Side-chain substitutions in a minibinder against esterase YdiI

The target was esterase YdiI from Weissella: MNTLEFFGITTELATANEVVLTMPITDKTKQPYGMVHGGVNAMLAETAASIGGNTVLGDAHRAAVGVDLEIHHLNAVSTGNLKAVAKPIHIGHRLQTWQVNIYETTTETHVAVSIVTLTSRTI

The starting minibinder was: DLNISDEELSEAMDQIEDIVDEYLGPNGSDEERMNAFRSAVRMFTSLRRQGYTSEEALEAIRDYFEN

This is the structural model for those sequences.
Amino acid sequence: MNTLEFFGITTELATANEVVLTMPITDKTKQPYGMVHGGVNAMLAETAASIGGNTVLGDAHRAAVGVDLEIHHLNAVSTGNLKAVAKPIHIGHRLQTWQVNIYETTTETHVAVSIVTLTSRTI
Amino acid sequence: DLNISDEELSEAMDQIEDIVDEYLGPNGSDEERMNAFRSAVRMFTSLRRQGYTSEEALEAIRDYFEN
Repeated sequence: MNTLEFFGITTELATANEVVLTMPITDKTKQPYGMVHGGVNAMLAETAASIGGNTVLGDAHRAAVGVDLEIHHLNAVSTGNLKAVAKPIHIGHRLQTWQVNIYETTTETHVAVSIVTLTSRTI
Repeated sequence: DLNISDEELSEAMDQIEDIVDEYLGPNGSDEERMNAFRSAVRMFTSLRRQGYTSEEALEAIRDYFEN
């Protein structure tokens, strides 16, 4: 079972210019007694950026891999669904930089913003 | 937040690519390249958070690889 299957991540859109993922908020995503874990926000952001990065590469023999992730946790949430929207800032031959914004869909709460930097590697 | 425009960030990433490519040359392995990019990008983000300009951060990265 991969991470997408484990967390119930759905790919709503995956293009070179935009990736949209959704994921339900469940006990798997929460800190004990509380809110969605910040690490879940980070995982979702990197996943969205990596899907975009691989779409940009368009090459089964290369993969986008993370080299840096910056994230700001803006508002905590405890119910609903997370939606990650990834858009590229920079597409180079070796480096890509993506901005990812995460919202809760019911309230439209801005949960986090992230800058994810990727490089390509041969697989 | 790096307090940097998308254009300035994009330009800095292009320069990091050039710095790393110059450092490794044509014979650098994928592993060496990935590690160099991780170091360079980490230095950039760290120096920008400390209040250095993109130009100052890129200069420090160049110095790191040249020495």

All structures and binding outcomes here were predicted by computer, not measured.

The first mutant carried D1R, in the binder's N-terminal loop, and predicted binding was essentially unchanged. Both aspartate and arginine hydrogen-bonded to target H72 through their backbone, which probably explains why reversing the charge mattered so little. The starting design remained the current lead.

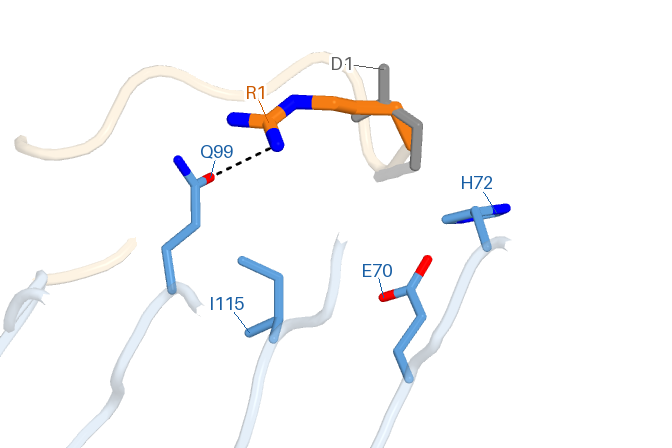
D1R beside target E70, H72, Q99 and I115, with the old side chain in gray, the new one in orange and target residues in blue. The close-ups each come from a single predicted structure, whose polar contacts are dashed; the text goes by what most predictions agree on, which may be fewer bonds.

In the binder's first helix, D14I had a strongly negative predicted effect. D14 had hydrogen-bonded to target H90, whereas the isoleucine mutant could not be placed reliably on the target. A branched, nonpolar side chain may be a poor neighbor for that histidine.

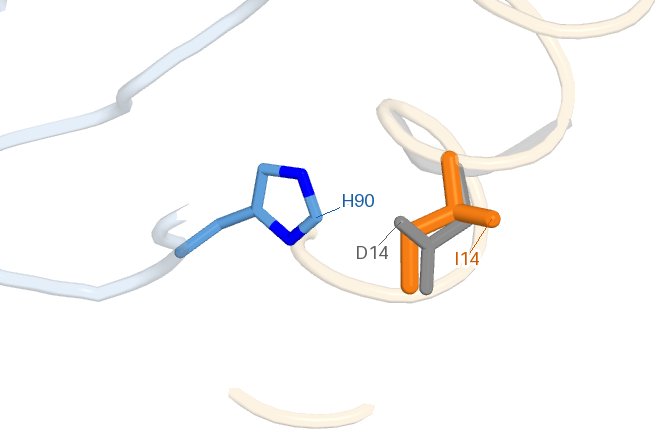
D14I laid onto the earlier design's pose, beside target H90.

One turn along, E17M made predicted binding much weaker. The glutamate had rested against target G92, H93, R94 and L95, hydrogen-bonding to H93 and the backbone of L95. Methionine gave no dependable model of the complex. It has similar reach, so the missing carboxylate was a likely cause.

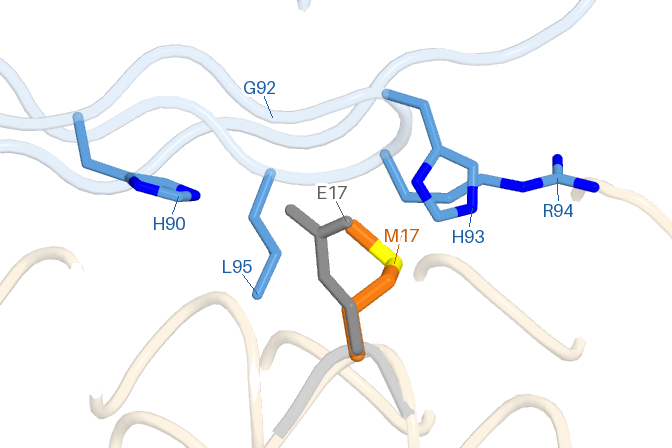
E17M overlaid on the earlier pose, with target H90 and G92 through L95.

With E17N at the same position, the modelled interface deteriorated sharply, and the binder's placement was again uncertain. Asparagine can form hydrogen bonds, but is shorter and neutral. Together, these mutants suggested that this target loop favors both the length and the charged tip of glutamate.

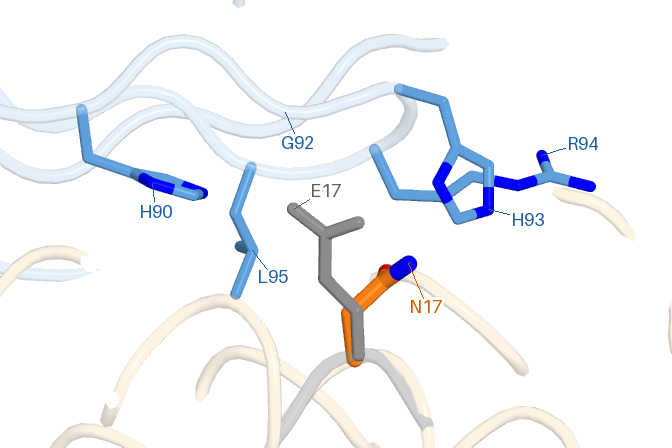
E17N overlaid on the earlier pose, with target H90 and G92 through L95.

In the binder's second helix, M34Y made predicted binding much stronger. Methionine had touched only target V65, while tyrosine spread across V65, V67, T119 and R121, its broad ring apparently suiting this stretch of strands. Binder D30 also settled against target R121 and T122 and gained a salt bridge to R121, although binder R38 lost its hydrogen bond to the target's G66 backbone. This mutant became the current lead.

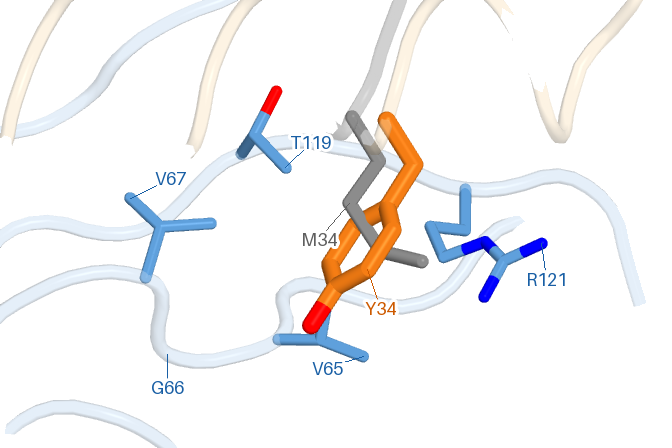
M34Y with target V65, G66, V67, T119 and R121.

On that background, the predicted effect of D14S was positive. Aspartate now only grazed target H90, as did serine, but binder E17 gained a hydrogen bond to that histidine. Perhaps a small, neutral, polar side chain let E17 approach in a way that aspartate and bulky isoleucine did not. The current lead now carried D14S and M34Y.

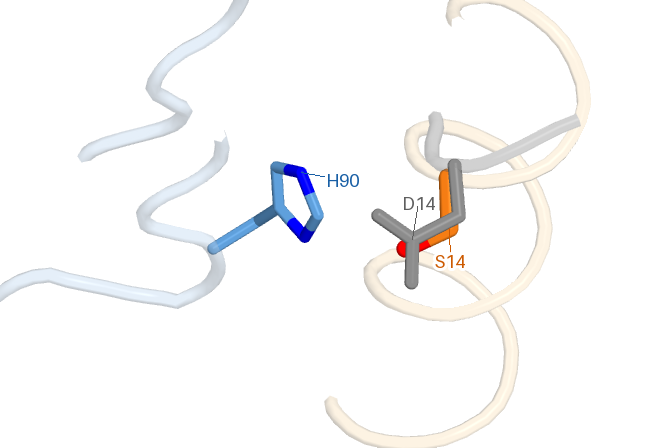
D14S next to target H90.

Next came D30Y, in the second helix, and the modelled interface deteriorated. Tyrosine still leaned on target R121, but gave up the salt bridge to it, the contact with T122 and the hydrogen bond to the T122 backbone. Despite some gains elsewhere, binder M13 and I16 also lost touch with target L95. The ring seemed a poor exchange for aspartate's polar bonds.

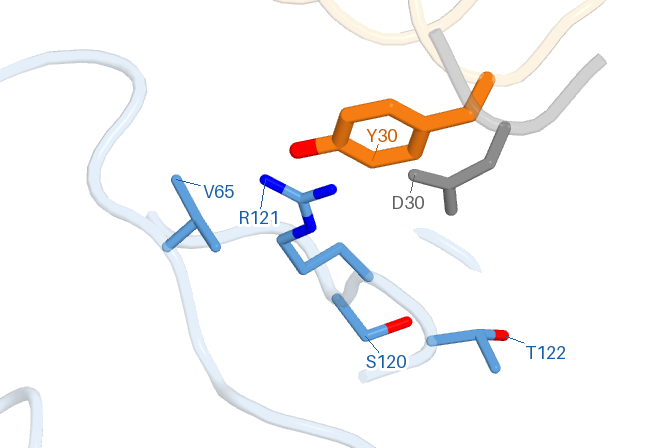
D30Y with target V65, S120, R121 and T122.

Back at the N terminus, D1S had a neutral predicted effect and was not kept. A hydrogen bond to target E70 replaced the backbone bond to H72, apparently an even trade.

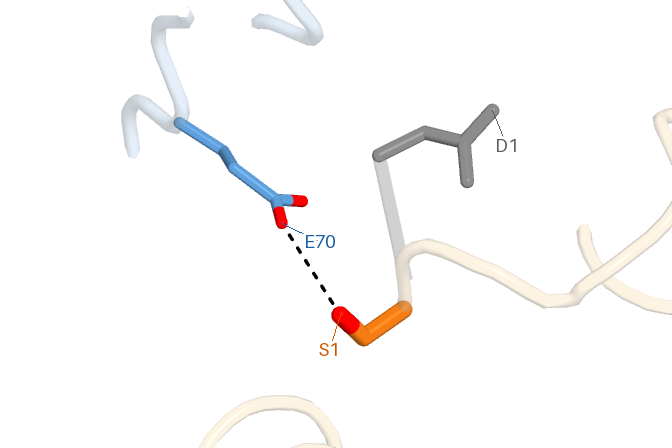
D1S near target E70, with the old binder laid onto the new pose.

Predicted binding was far weaker with D30L. No trustworthy arrangement of the complex emerged, so leucine's contacts were unknown. Like tyrosine, however, it cannot form a salt bridge with target R121, and both results pointed to the value of aspartate's charge.

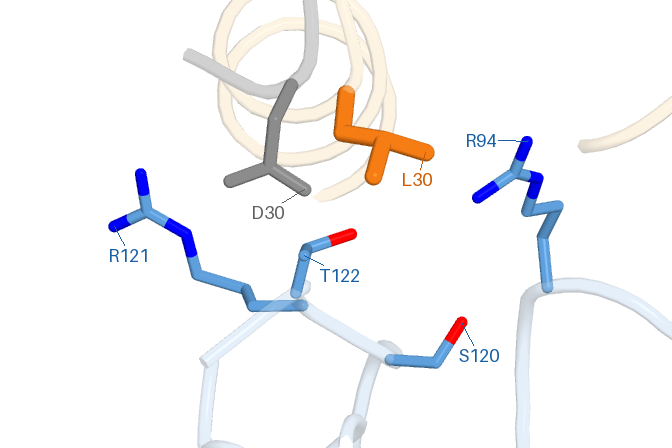
D30L superimposed on the earlier pose, with target R94, S120, R121 and T122.

The substitution Y34T had a negative predicted effect. Threonine kept the contact with target T119 but no longer reached V65, V67 or R121, and binder D30 and E31 lost their salt bridges to R121. The tyrosine ring had probably both covered the valines and helped hold that arginine near its acidic partners.

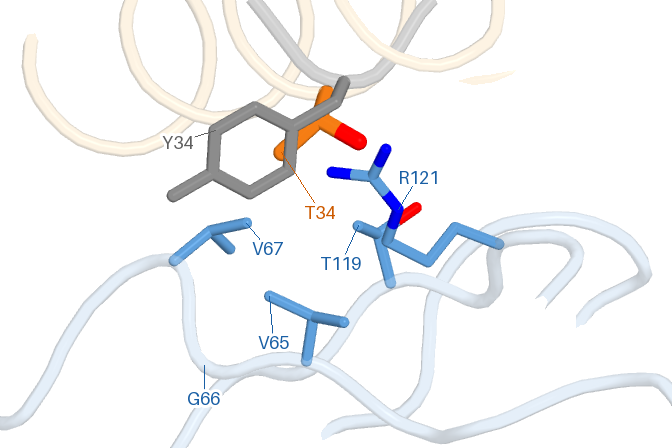
Y34T against target V65, G66, V67, T119 and R121.

With L2F, in the N-terminal loop, the modelled interface improved. Leucine had met only target E70, whereas phenylalanine also lay against I71, H72, V113, S114 and I115. The larger, flat side chain seemed to fit this partly hydrophobic patch more fully. Binder L9 gained contact with target I115, and binder R48 formed a salt bridge with target E70. L2F joined D14S and M34Y in the current lead.

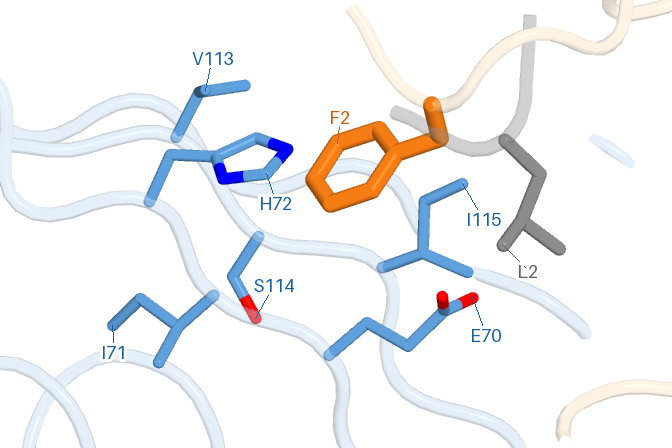
L2F among target E70, I71, H72, V113, S114 and I115.

Adding a hydroxyl to that ring, through F2Y, made predicted binding weaker. Tyrosine retained only the contact with target E70, and the new interactions of binder L9 and R48 disappeared. The hydroxyl may have lacked room, or been costly to bury, where phenylalanine had sat.

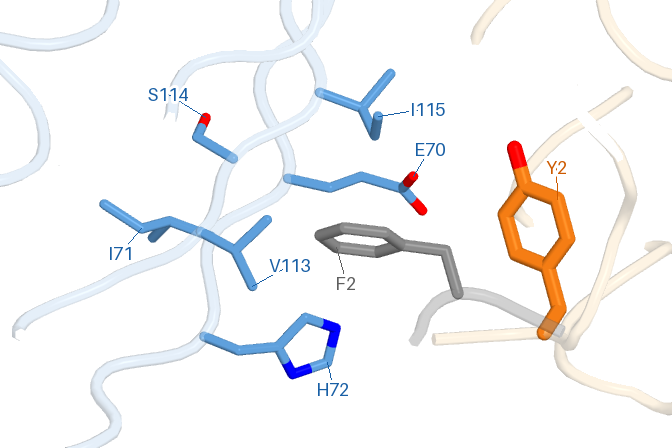
F2Y among target E70, I71, H72, V113, S114 and I115.

In the middle of the second helix, V41I caused the modelled interface to deteriorate severely. Valine had nestled among target V67, D68, L95 and T117, and isoleucine kept all but L95. Farther away, binder F2, L9 and D30 lost their packing against target I71, I115 and R121, respectively. Such scattered losses suggested that one extra carbon in a tight space had shifted the whole binder.

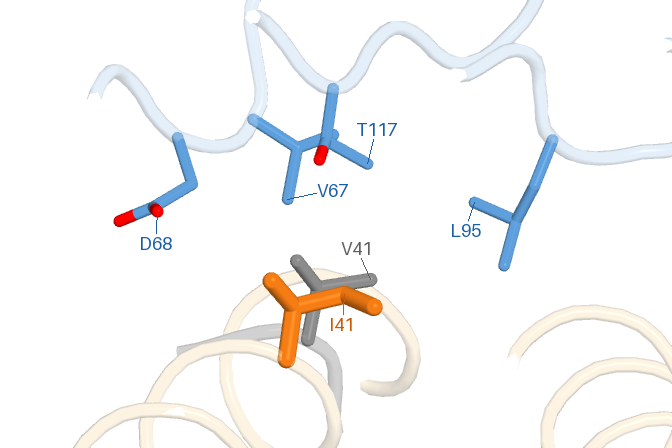
V41I with target V67, D68, L95 and T117.

R33L left predicted binding about where it was. Leucine preserved the contact with target R94 while removing a positive charge close to it. One might expect that to help, and the contacts did not explain why it made no difference. The current lead kept its arginine.

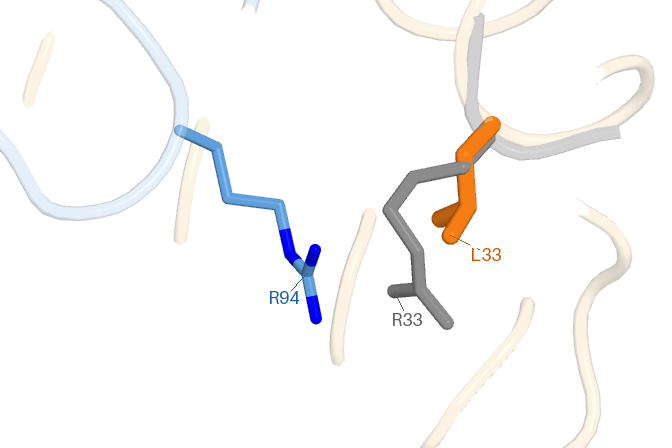
R33L beside target R94.

D1S was then tried with F2 in place, and the modelled interface neither improved nor deteriorated appreciably. The residue's backbone hydrogen bond moved from target H72 to E70, its contact with V113 vanished, and binder R48 lost its salt bridge to target E70. Position 1 again looked tolerant, and aspartate stayed.

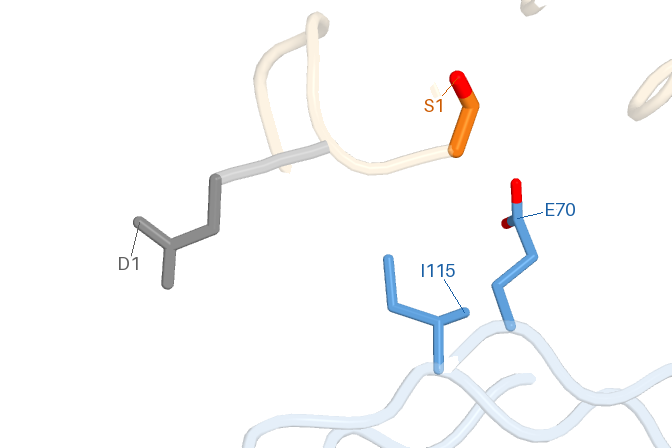
D1S near target E70 and I115, with the old binder laid onto the new pose.

For R49Q, in the second helix, the predicted effect was negligible, and the current lead stood. A salt bridge to target E70 became a hydrogen bond. That may have sufficed because binder R48 still paired with the same glutamate.

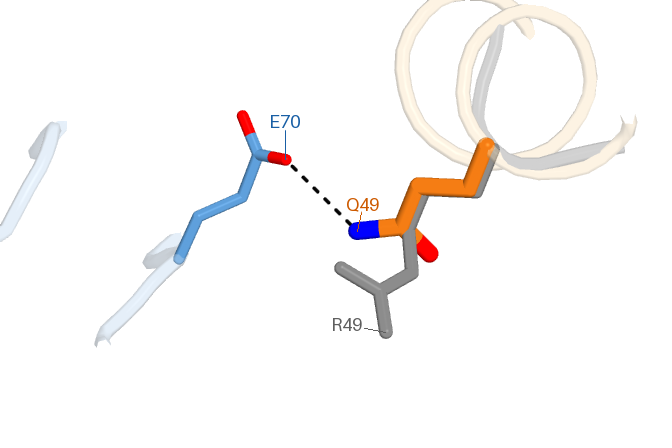
R49Q facing target E70.

The best design of the series combined L2F, D14S and M34Y, with a confidently modelled interface and much stronger predicted binding than the start. Its sequence was: DFNISDEELSEAMSQIEDIVDEYLGPNGSDEERYNAFRSAVRMFTSLRRQGYTSEEALEAIRDYFEN

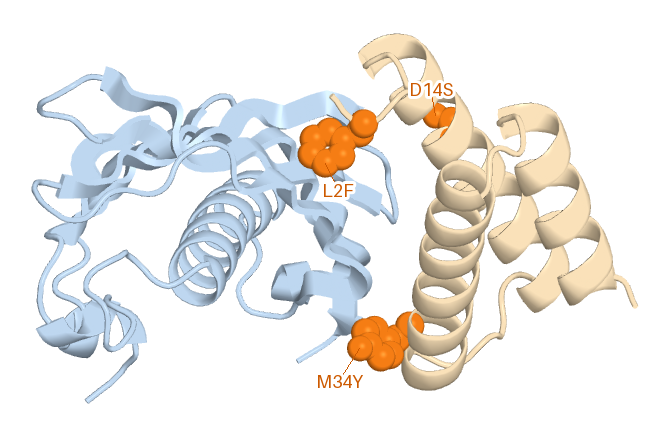
The whole final complex, with the target in pale blue, the binder in pale orange and the side chains changed by L2F, D14S and M34Y as orange spheres.

So what did this target want from a binder? The predictions favored aromatic rings on its strands: tyrosine at binder position 34, over target V65, V67, T119 and R121, and phenylalanine at position 2, against target E70 through H72 and V113 through I115. They also favored acidic anchors, with glutamate at 17 reaching the target's G92 to L95 segment and aspartate at 30 pairing with target R121. Compact side chains did best at 41, where valine fitted, and at 14, where serine sat beside target H90.

The things to avoid, by these predictions, were removing either acidic anchor, putting isoleucine at 14 or 41, using smaller side chains in place of the rings, and adding a hydroxyl at position 2. Binder positions 1, 33 and 49 tolerated the substitutions tried, even though each altered the charge.